# Substitutions in a minibinder against an Entotheonella PARP domain protein

The target is a PARP catalytic domain-containing protein from Entotheonella, and the sequence used may represent just one domain of it. Its site combines exposed aromatic side chains, a largely nonpolar loop and several charged residues.

Target sequence: MILFHGTDLDSALDILNNGLDATKLIAFQLNRPTQLGMGWYAACDAEVAWFFASLAPGNTGRGYTVIEINIPEPILQQLIASRFALRHTIANVPFRAQQYWFDVAAFVTLNTHAAFRPHTRQEPSHE

Starting 65-residue binder: SNALPFDVFVGGRFIPMNKKQAIAALEKQISELENADPSPGERPAVRHQLRFFRRSLRYVRSEPD

Structure prediction before any mutation:
């Protein structure tokens, strides 16, 4: 399954180079509101990820991007069964977009079995 | 009904609205972005936000009252 995570460019590059890091995530999310609490969020829809990336904290003119995570289906189901992942409807998106929440306890499994890559596909605009 | 079934992103937060309010808010935000005249560095963000709000407007318009 391919999921999409939108964030500032520096955070995206760190994930692409070093994987998910629980300590960095905890420090980033300290005192910030989250939908399901502390964890890593990935949308099923790239357009949703691009919207939230365009609003990400830390977008200080250094840009933003979307990364893909490709998770083997058996691994994703194992994480859900262990309560380290949850699929849910994003309450704040009118078209009922779906996302996954991942507990920091999932990060070793994600770093071992999933693939992270840049998501660079954008449709051309002719204004 | 007095239900507020749509959450619309306004001023950095999601605000619950009925269908008529949601359409008006989304139309206003789309118009503001269409008239924004962004710098080259800002243009991708305006594009991504317009796609999101236009998709949201289509969805809200398609829902029953």
């Amino acid at each position: 399954m391919i999921l999409f995570h939108g964030t500032d460019l520096d955070s995206a590059l760190d994930i692409l180079n070093n994987g998910l890091d629980a300590t960095k995530l905890i420090a980033f999310q300290l005192n910030r509101p989250t939908q399901l609490g502390m964890g890593w969020y990935a949308a099923c829809d790239a357009e949703v990820a691009w919207f939230f990336a365009s609003l990400a904290p830390g977008n200080t003119g250094r840009g933003y991007t979307v990364i893909e995570i490709n998770i083997p289906e058996p691994i994703l189901q194992q994480l859900i069964a262990s309560r380290f992942a949850l699929r849910h409807t994003i309450a704040n998106v009118p078209f009922r977009a779906q996302q996954y929440w991942f507990d920091v306890a999932a990060f070793v499994t994600l770093n071992t079995h999933a693939a992270f890559r840049p998501h660079t596909r954008q449709e051309p605009s002719h204004e | 009904s007095n239900a507020l079934p749509f959450d619309v992103f306004v001023g950095g937060r999601f605000i619950p609205m009925n269908k008529k309010q949601a359409i008006a808010a989304l139309e206003k935000q789309i118009s503001e972005l269409e008239n924004a005249d962004p710098s080259p560095g800002e243009r991708p963000a305006v594009r991504h936000q317009l796609r999101f709000f236009r998709r949201s407007l289509r969805y809200v318009r398609s829902e029953p009252d």

All structures and binding changes described here were computed, not measured.

The binder initially met the target through two strands and its second helix. From the strands, Phe9 touched target Phe51 and Leu55, and Phe14 touched target Phe52 and Asn92. The helix ran from target Tyr64, across target Phe51, to the loop bearing target Pro94 and Phe95.

Each variant was built on, and compared with, the best design so far, called the reference. Substituted residues always belong to the binder.

## Asp7 to Leu and His48 to Phe

Introducing Asp7 to Leu and His48 to Phe sharply lowered predicted affinity. Asp7, in the first strand, had only grazed the target loop. His48, in the second helix, had rested against target Trp50 and Tyr64 and hydrogen-bonded to the latter, a bond phenylalanine cannot make. No reliable binding pose emerged, leaving the cause unresolved.

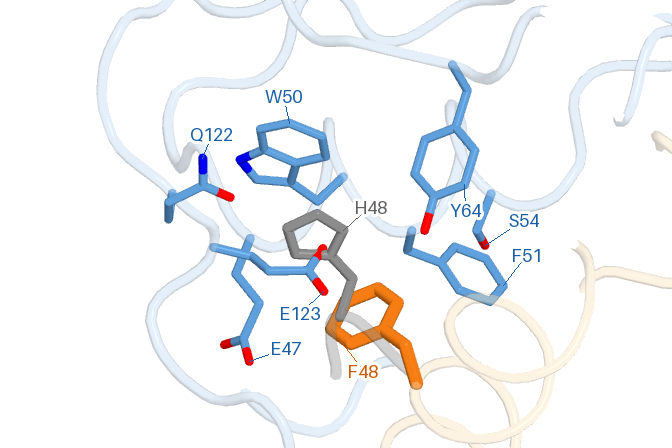
His48 to Phe near target Trp50 and Tyr64, with the old side chain gray, the new one orange and target residues blue. Each close-up shows one of several predicted models, with close polar atoms joined by dashes; the text goes by what most predictions agree on, which may be fewer bonds.

## Phe9 to Asp and Arg55 to Lys

The predicted affinity of the Phe9 to Asp, Arg55 to Lys variant decreased greatly, and its placement was uncertain. Aspartate would put a charge where Phe9 had covered nonpolar target Phe51 and Leu55. Helical Arg55 had formed salt bridges with target Asp45 and Glu47 while lying against target Phe95. Lysine keeps the charge but lacks arginine's broad, flat tip, so either substitution could have hurt.

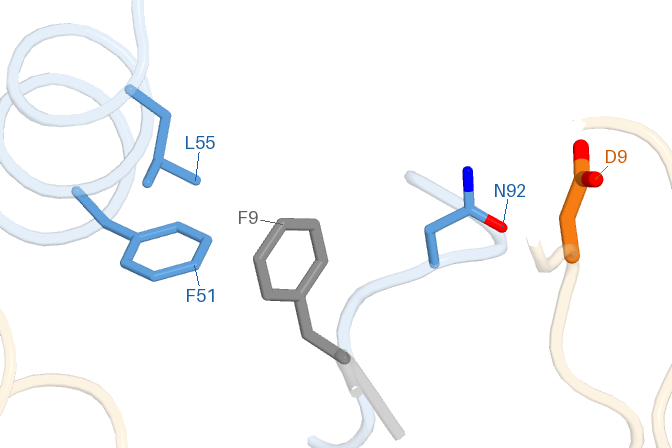
Phe9 to Asp, overlaid on the earlier pose, near target Phe51 and Leu55.

## Pro44 to Asp and His48 to Ile

Applied to the reference, Pro44 to Asp with His48 to Ile favored binding in the prediction. Pro44, early in the second helix, had merely brushed target Tyr64. Aspartate made a salt bridge with target Arg121, although it also approached the like charge of target Glu123. Ile48 gave up histidine's hydrogen bond but packed against target Trp50, Ser54 and Tyr64, while binder Phe52 lost touch with target Val93.

The new charge pair and nonpolar packing plausibly outweighed the losses, though their contributions could not be separated. This variant became the reference.

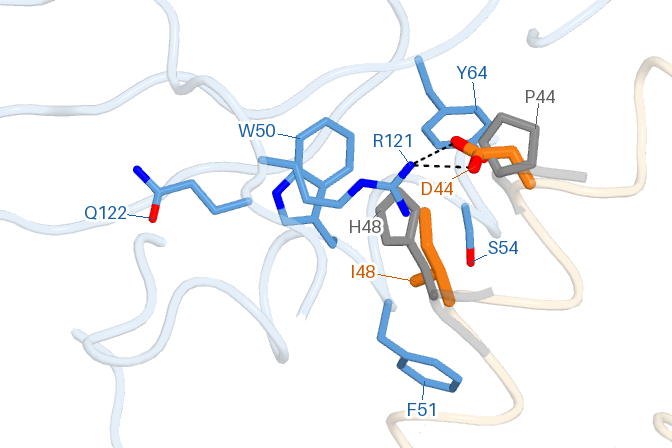
Pro44 to Asp and His48 to Ile among target Trp50, Ser54, Tyr64 and Arg121.

## Asp7 to Pro and Gln21 to Glu

For the modelled complex, Asp7 to Pro with Gln21 to Glu was an affinity-enhancing change. In the reference, Asp7 lay against target Ala91 and Asn92. Proline extended that contact to target Val93 and Pro94, and binder Phe52 regained target Val93. A compact, uncharged ring may suit this loop better than a carboxylate. Position 21, in the first helix, made no lasting target contact either way, but an indirect contribution remained possible. Both substitutions were kept.

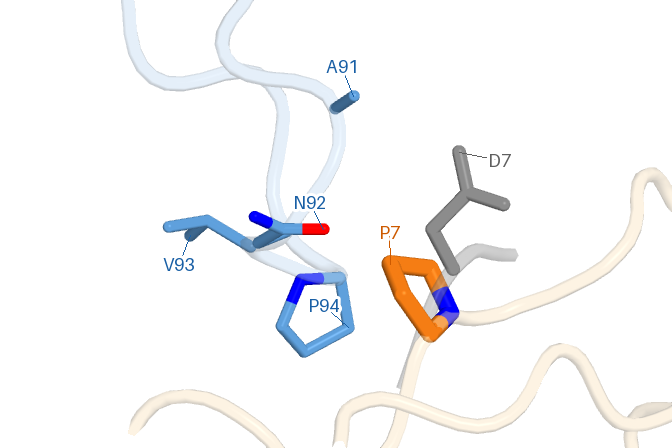
Asp7 to Pro beside target Ala91, Asn92, Val93 and Pro94.

## Phe52 to Tyr and Phe53 to Tyr

The takeaway for Phe52 to Tyr with Phe53 to Tyr was that predicted binding deteriorated severely. Binder Phe52 had nestled among target Phe51, Val93 and Phe95, and its helical neighbor Phe53 also touched target Phe51. No dependable pose resulted. The added hydroxyls may have lacked room or hydrogen-bond partners on this greasy surface.

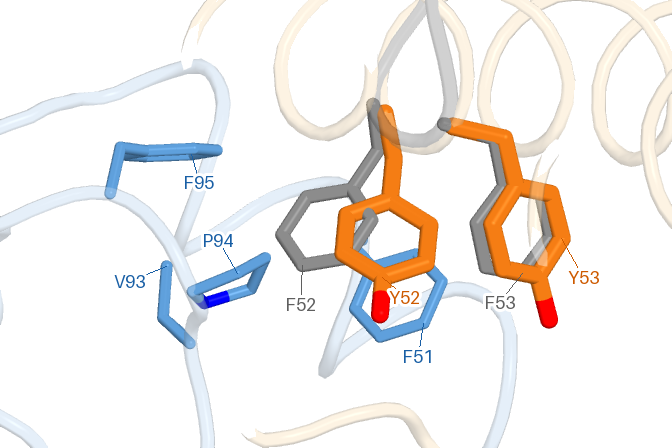
Phe52 to Tyr and Phe53 to Tyr, overlaid on the earlier pose, near target Phe51, Val93 and Phe95.

## Ala45 to Val and Phe52 to Trp

Introducing Ala45 to Val and Phe52 to Trp greatly lowered expected affinity. Ala45, in the second helix, had sat against target Tyr64 and hydrogen-bonded to it through the backbone. Both substitutions added bulk at existing contacts, and valine also favors helices less than alanine does. Crowding was plausible, but the complex was too uncertain to show it.

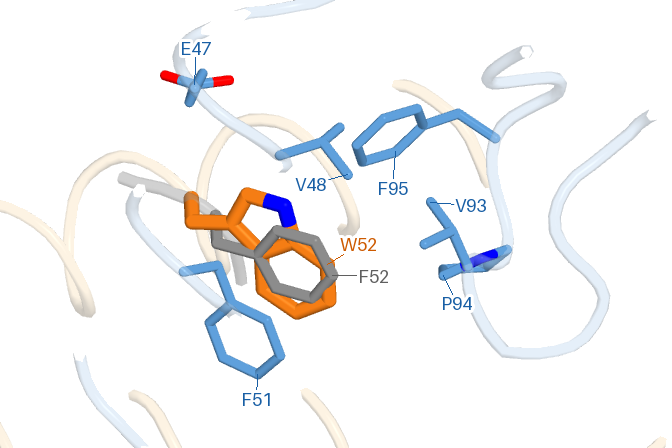
Phe52 to Trp, overlaid on the earlier pose, near target Phe51, Val93 and Phe95.

## Leu4 to Arg and Glu42 to Lys

The Leu4 to Arg, Glu42 to Lys variant's predicted affinity increased. Neither position 4, in a loop, nor position 42, in the second helix, touched the target consistently before or after, so contacts did not explain the gain. The added positive charge might have complemented the site's acidic residues from a distance. This variant became the reference.

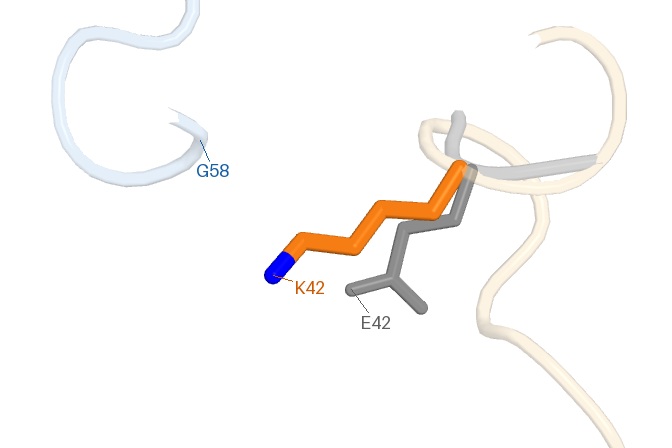
Glu42 to Lys, shown with target Gly58.

## Ala45 to Met and Phe52 to Trp

Applied to the reference, Ala45 to Met with Phe52 to Trp strongly disfavored modelled binding. Met45 retained the backbone hydrogen bond to target Tyr64 but lost alanine's packing there. Trp52 kept phenylalanine's partners and also reached target Val48 and Phe52. Elsewhere, binder Phe53 left target Phe51, and binder Asp44 no longer lay near target Glu123. The larger side chains may have disturbed the helix's seating, a reminder that touching more residues need not mean fitting better.

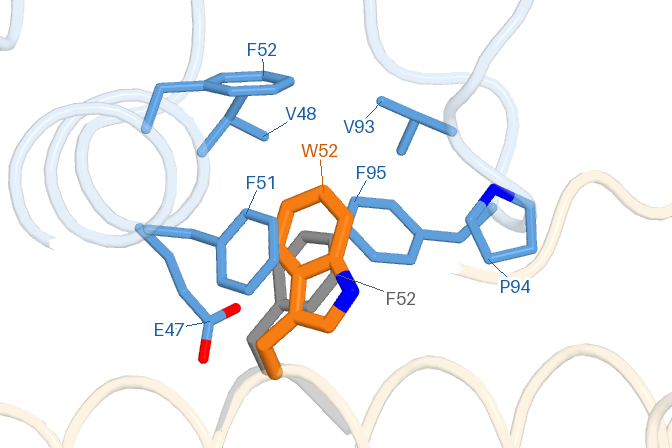
Phe52 to Trp among target Val48, Phe51, Phe52, Val93 and Phe95.

## Pro5 to Lys and Ala36 to Ser

For the complex, Pro5 to Lys with Ala36 to Ser was predicted to be roughly affinity-neutral. Both loop positions lacked persistent target contacts before and after. Evidently, adding positive charge did not help everywhere. The reference stayed unchanged.

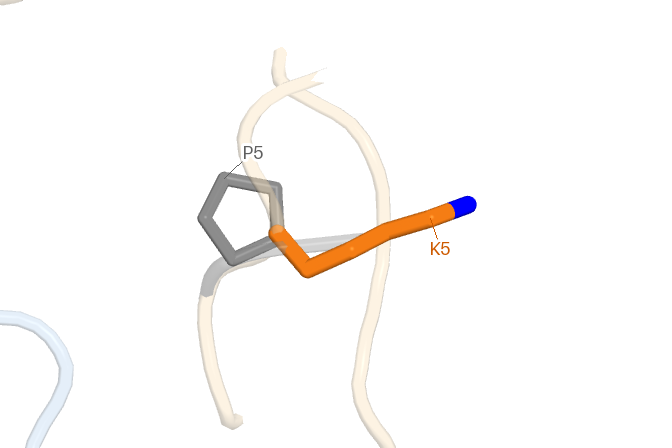
Pro5 to Lys, with no target residue close enough to be drawn.

## Phe14 to His and Tyr59 to Val

With Phe14 to His and Tyr59 to Val, the takeaway was a steep decline in computed binding. In the reference, Phe14 on the second strand met target Phe51, Phe52 and Asn92, while helical Tyr59 covered target Pro94 and Phe95. Histidine is more polar than phenylalanine and valine much shorter than tyrosine, so both patches may have lost nonpolar cover. The binder could not be placed reliably.

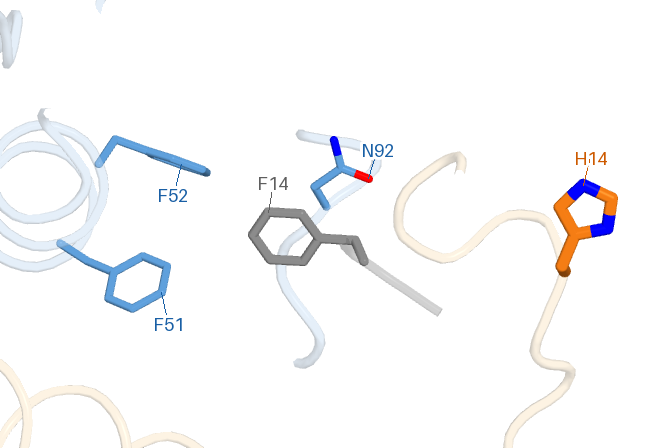
Phe14 to His, overlaid on the earlier pose, near target Phe51, Phe52 and Asn92.

## Asp44 to Asn and Ser56 to Phe

Introducing Asp44 to Asn and Ser56 to Phe lowered predicted affinity drastically, leaving no trustworthy pose. Asp44 had hydrogen-bonded to target Tyr64 and paired with target Arg121, and neutral asparagine cannot form that salt bridge. Helical Ser56 had fitted against target Pro94 and Phe95, where a phenyl ring may have been too large.

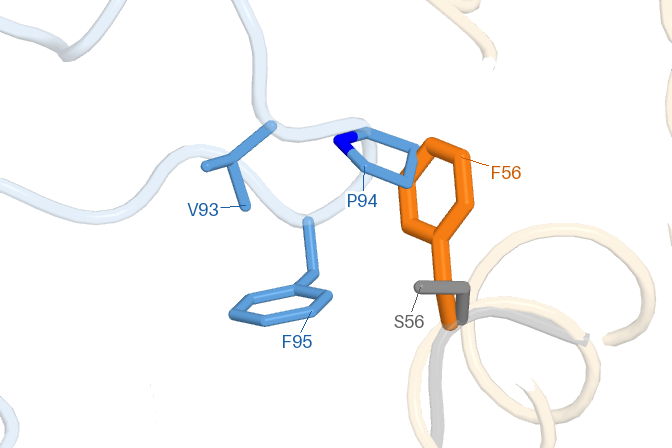
Ser56 to Phe, overlaid on the earlier pose, near target Pro94 and Phe95.

## Phe52 to Asn and Arg55 to Ala

The Phe52 to Asn, Arg55 to Ala variant's expected affinity decreased greatly, and no clear binding arrangement emerged. Asparagine offered a small polar group to the nonpolar pocket at target Phe51, Val93 and Phe95. Alanine could not form salt bridges with target Asp45 and Glu47. Two neighboring anchors were probably weakened together.

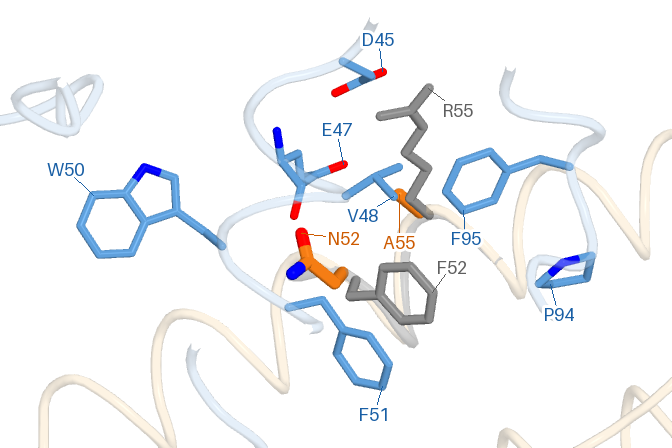
Phe52 to Asn and Arg55 to Ala, overlaid on the earlier pose, near target Asp45, Glu47, Phe51 and Phe95.

## Ser56 to Gly and Val60 to Phe

Applied to the reference, Ser56 to Gly with Val60 to Phe disfavored predicted binding. Glycine only skimmed target Pro94 and Phe95, where serine had packed. One helical turn later, Phe60 pressed against target Pro94, which valine had scarcely reached. Binder Leu26 and Phe52 also gained target Pro94, and the latter gained target Val48.

However, binder Phe9 lost target Leu55, and binder Phe14 lost target Phe51 and Phe52. Contact near the loop seemed to come at the strands' expense, and glycine may also have loosened the helix.

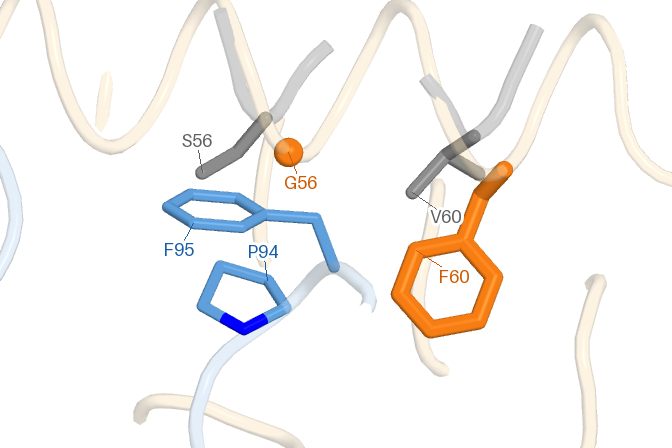
Ser56 to Gly and Val60 to Phe beside target Pro94 and Phe95.

## Phe14 to Leu and Arg51 to Glu

For the modelled complex, Phe14 to Leu with Arg51 to Glu was a strongly affinity-reducing change. Leucine kept position 14 nonpolar but removed the ring facing target Phe51 and Phe52. Helical Arg51 had lain against target Glu47, which glutamate could repel. Without a credible pose, both explanations remained tentative.

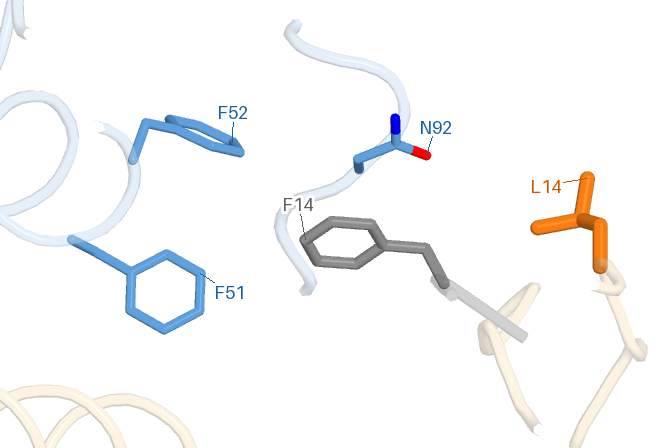
Phe14 to Leu, overlaid on the earlier pose, near target Phe51, Phe52 and Asn92.

## Phe14 to Ala and Phe52 to Tyr

The takeaway for Phe14 to Ala with Phe52 to Tyr was that predicted binding deteriorated badly. Both original rings had touched target Phe51. Alanine removed one, and tyrosine added a hydroxyl to the other, plausibly spoiling the aromatic cluster. The resulting pose was unreliable.

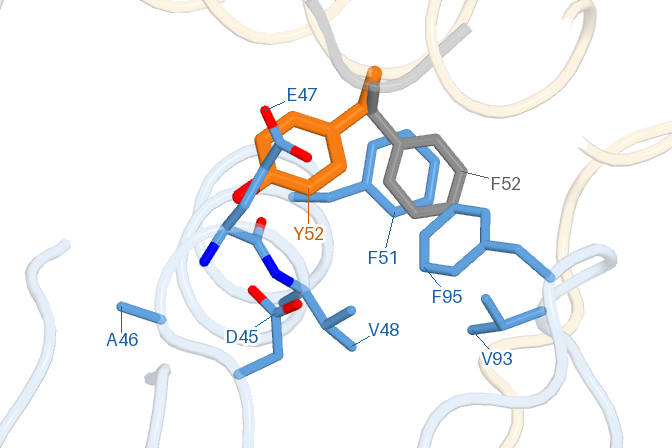
Phe52 to Tyr, overlaid on the earlier pose, near target Phe51, Val93 and Phe95.

## Phe14 to Leu and Arg55 to Leu

Introducing Phe14 to Leu and Arg55 to Leu greatly lowered computed affinity, and the binder found no well-defined position. Leucines could offer nonpolar contact, but neither the flat ring that had met target Phe51 and Phe52 nor the charge that had engaged target Asp45 and Glu47. Hydrophobicity alone was apparently insufficient.

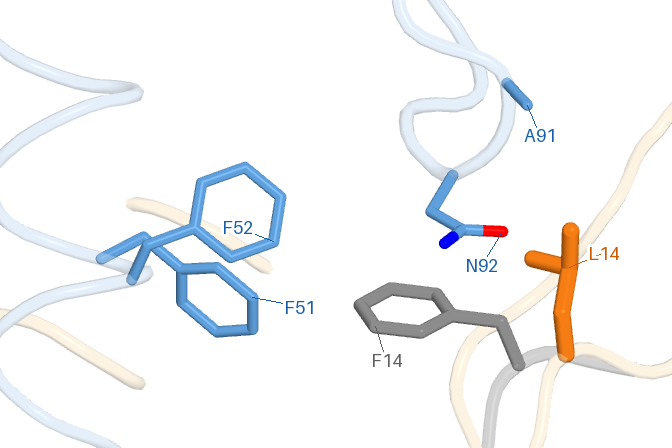
Phe14 to Leu, overlaid on the earlier pose, near target Phe51, Phe52, Ala91 and Asn92.

## Ile48 to Leu and Arg55 to Leu

The Ile48 to Leu, Arg55 to Leu variant's predicted affinity decreased sharply. Leu48 still touched target Trp50 and Tyr64 but exchanged target Arg121 for Ser54. Leu55 kept target Phe95 and gained Pro94, while the salt bridges disappeared.

The binder shifted, its Phe9, Phe14 and Ala45 picking up target Phe52, Ile90 and Ser54, respectively. Binder Pro7 lost target Val93 and Pro94, and binder Phe14 lost target Phe51. The salt bridges may have helped hold the binder in register, though Leu48 could also have contributed.

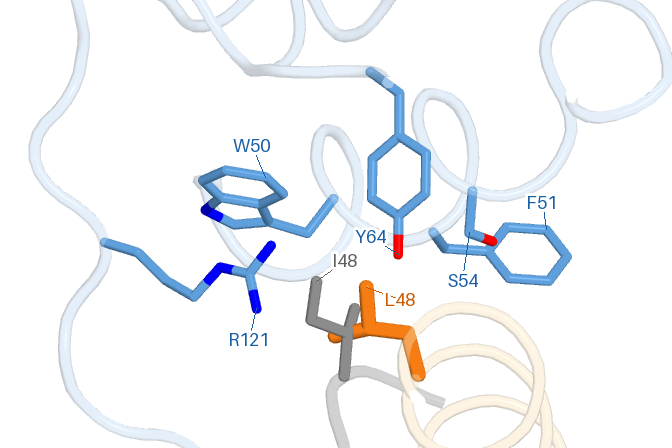
Ile48 to Leu among target Trp50, Ser54, Tyr64 and Arg121.

## The final design

The best design was the reference established by Leu4 to Arg and Glu42 to Lys, which also carried Pro44 to Asp, His48 to Ile, Asp7 to Pro and Gln21 to Glu. Its predicted binding was far better than the starting binder's, and its interface was modelled with confidence.

Final sequence: SNARPFPVFVGGRFIPMNKKEAIAALEKQISELENADPSPGKRDAVRIQLRFFRRSLRYVRSEPD

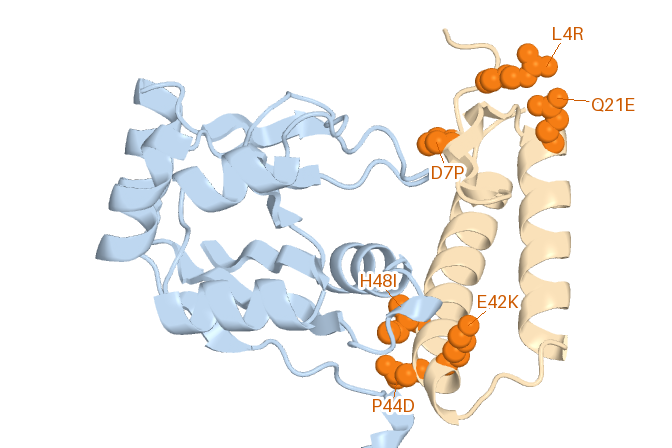
The final complex, with the target pale blue, the binder pale orange and side chains that differ from the start as orange spheres.

## What this target wants from a binder

Because substitutions came in pairs, preferences at single positions are inferences. The predictions favored binder phenylalanines at 9, 14, 52 and 53 around target Phe51, with Gln49 hydrogen-bonding to target Ser54. Against the target loop, they favored compact Pro7, small Ser56 and aromatic Tyr59. Near target Tyr64, they favored small Ala45 and branched, nonpolar Ile48.

The favored charges were complementary: binder Asp44 opposite target Arg121, Arg55 opposite target Asp45 and Glu47, and Arg51 beside target Glu47. Binder Arg4 and Lys42 together helped without steady contact.

Every variant that replaced binder Phe14, Phe52 or Arg55 was predicted to bind far worse, even with similar side chains. The predictions also argued against extra bulk at binder positions 45 and 56, glycine at 56 combined with a large residue at 60, and acidic residues at 9 or 51.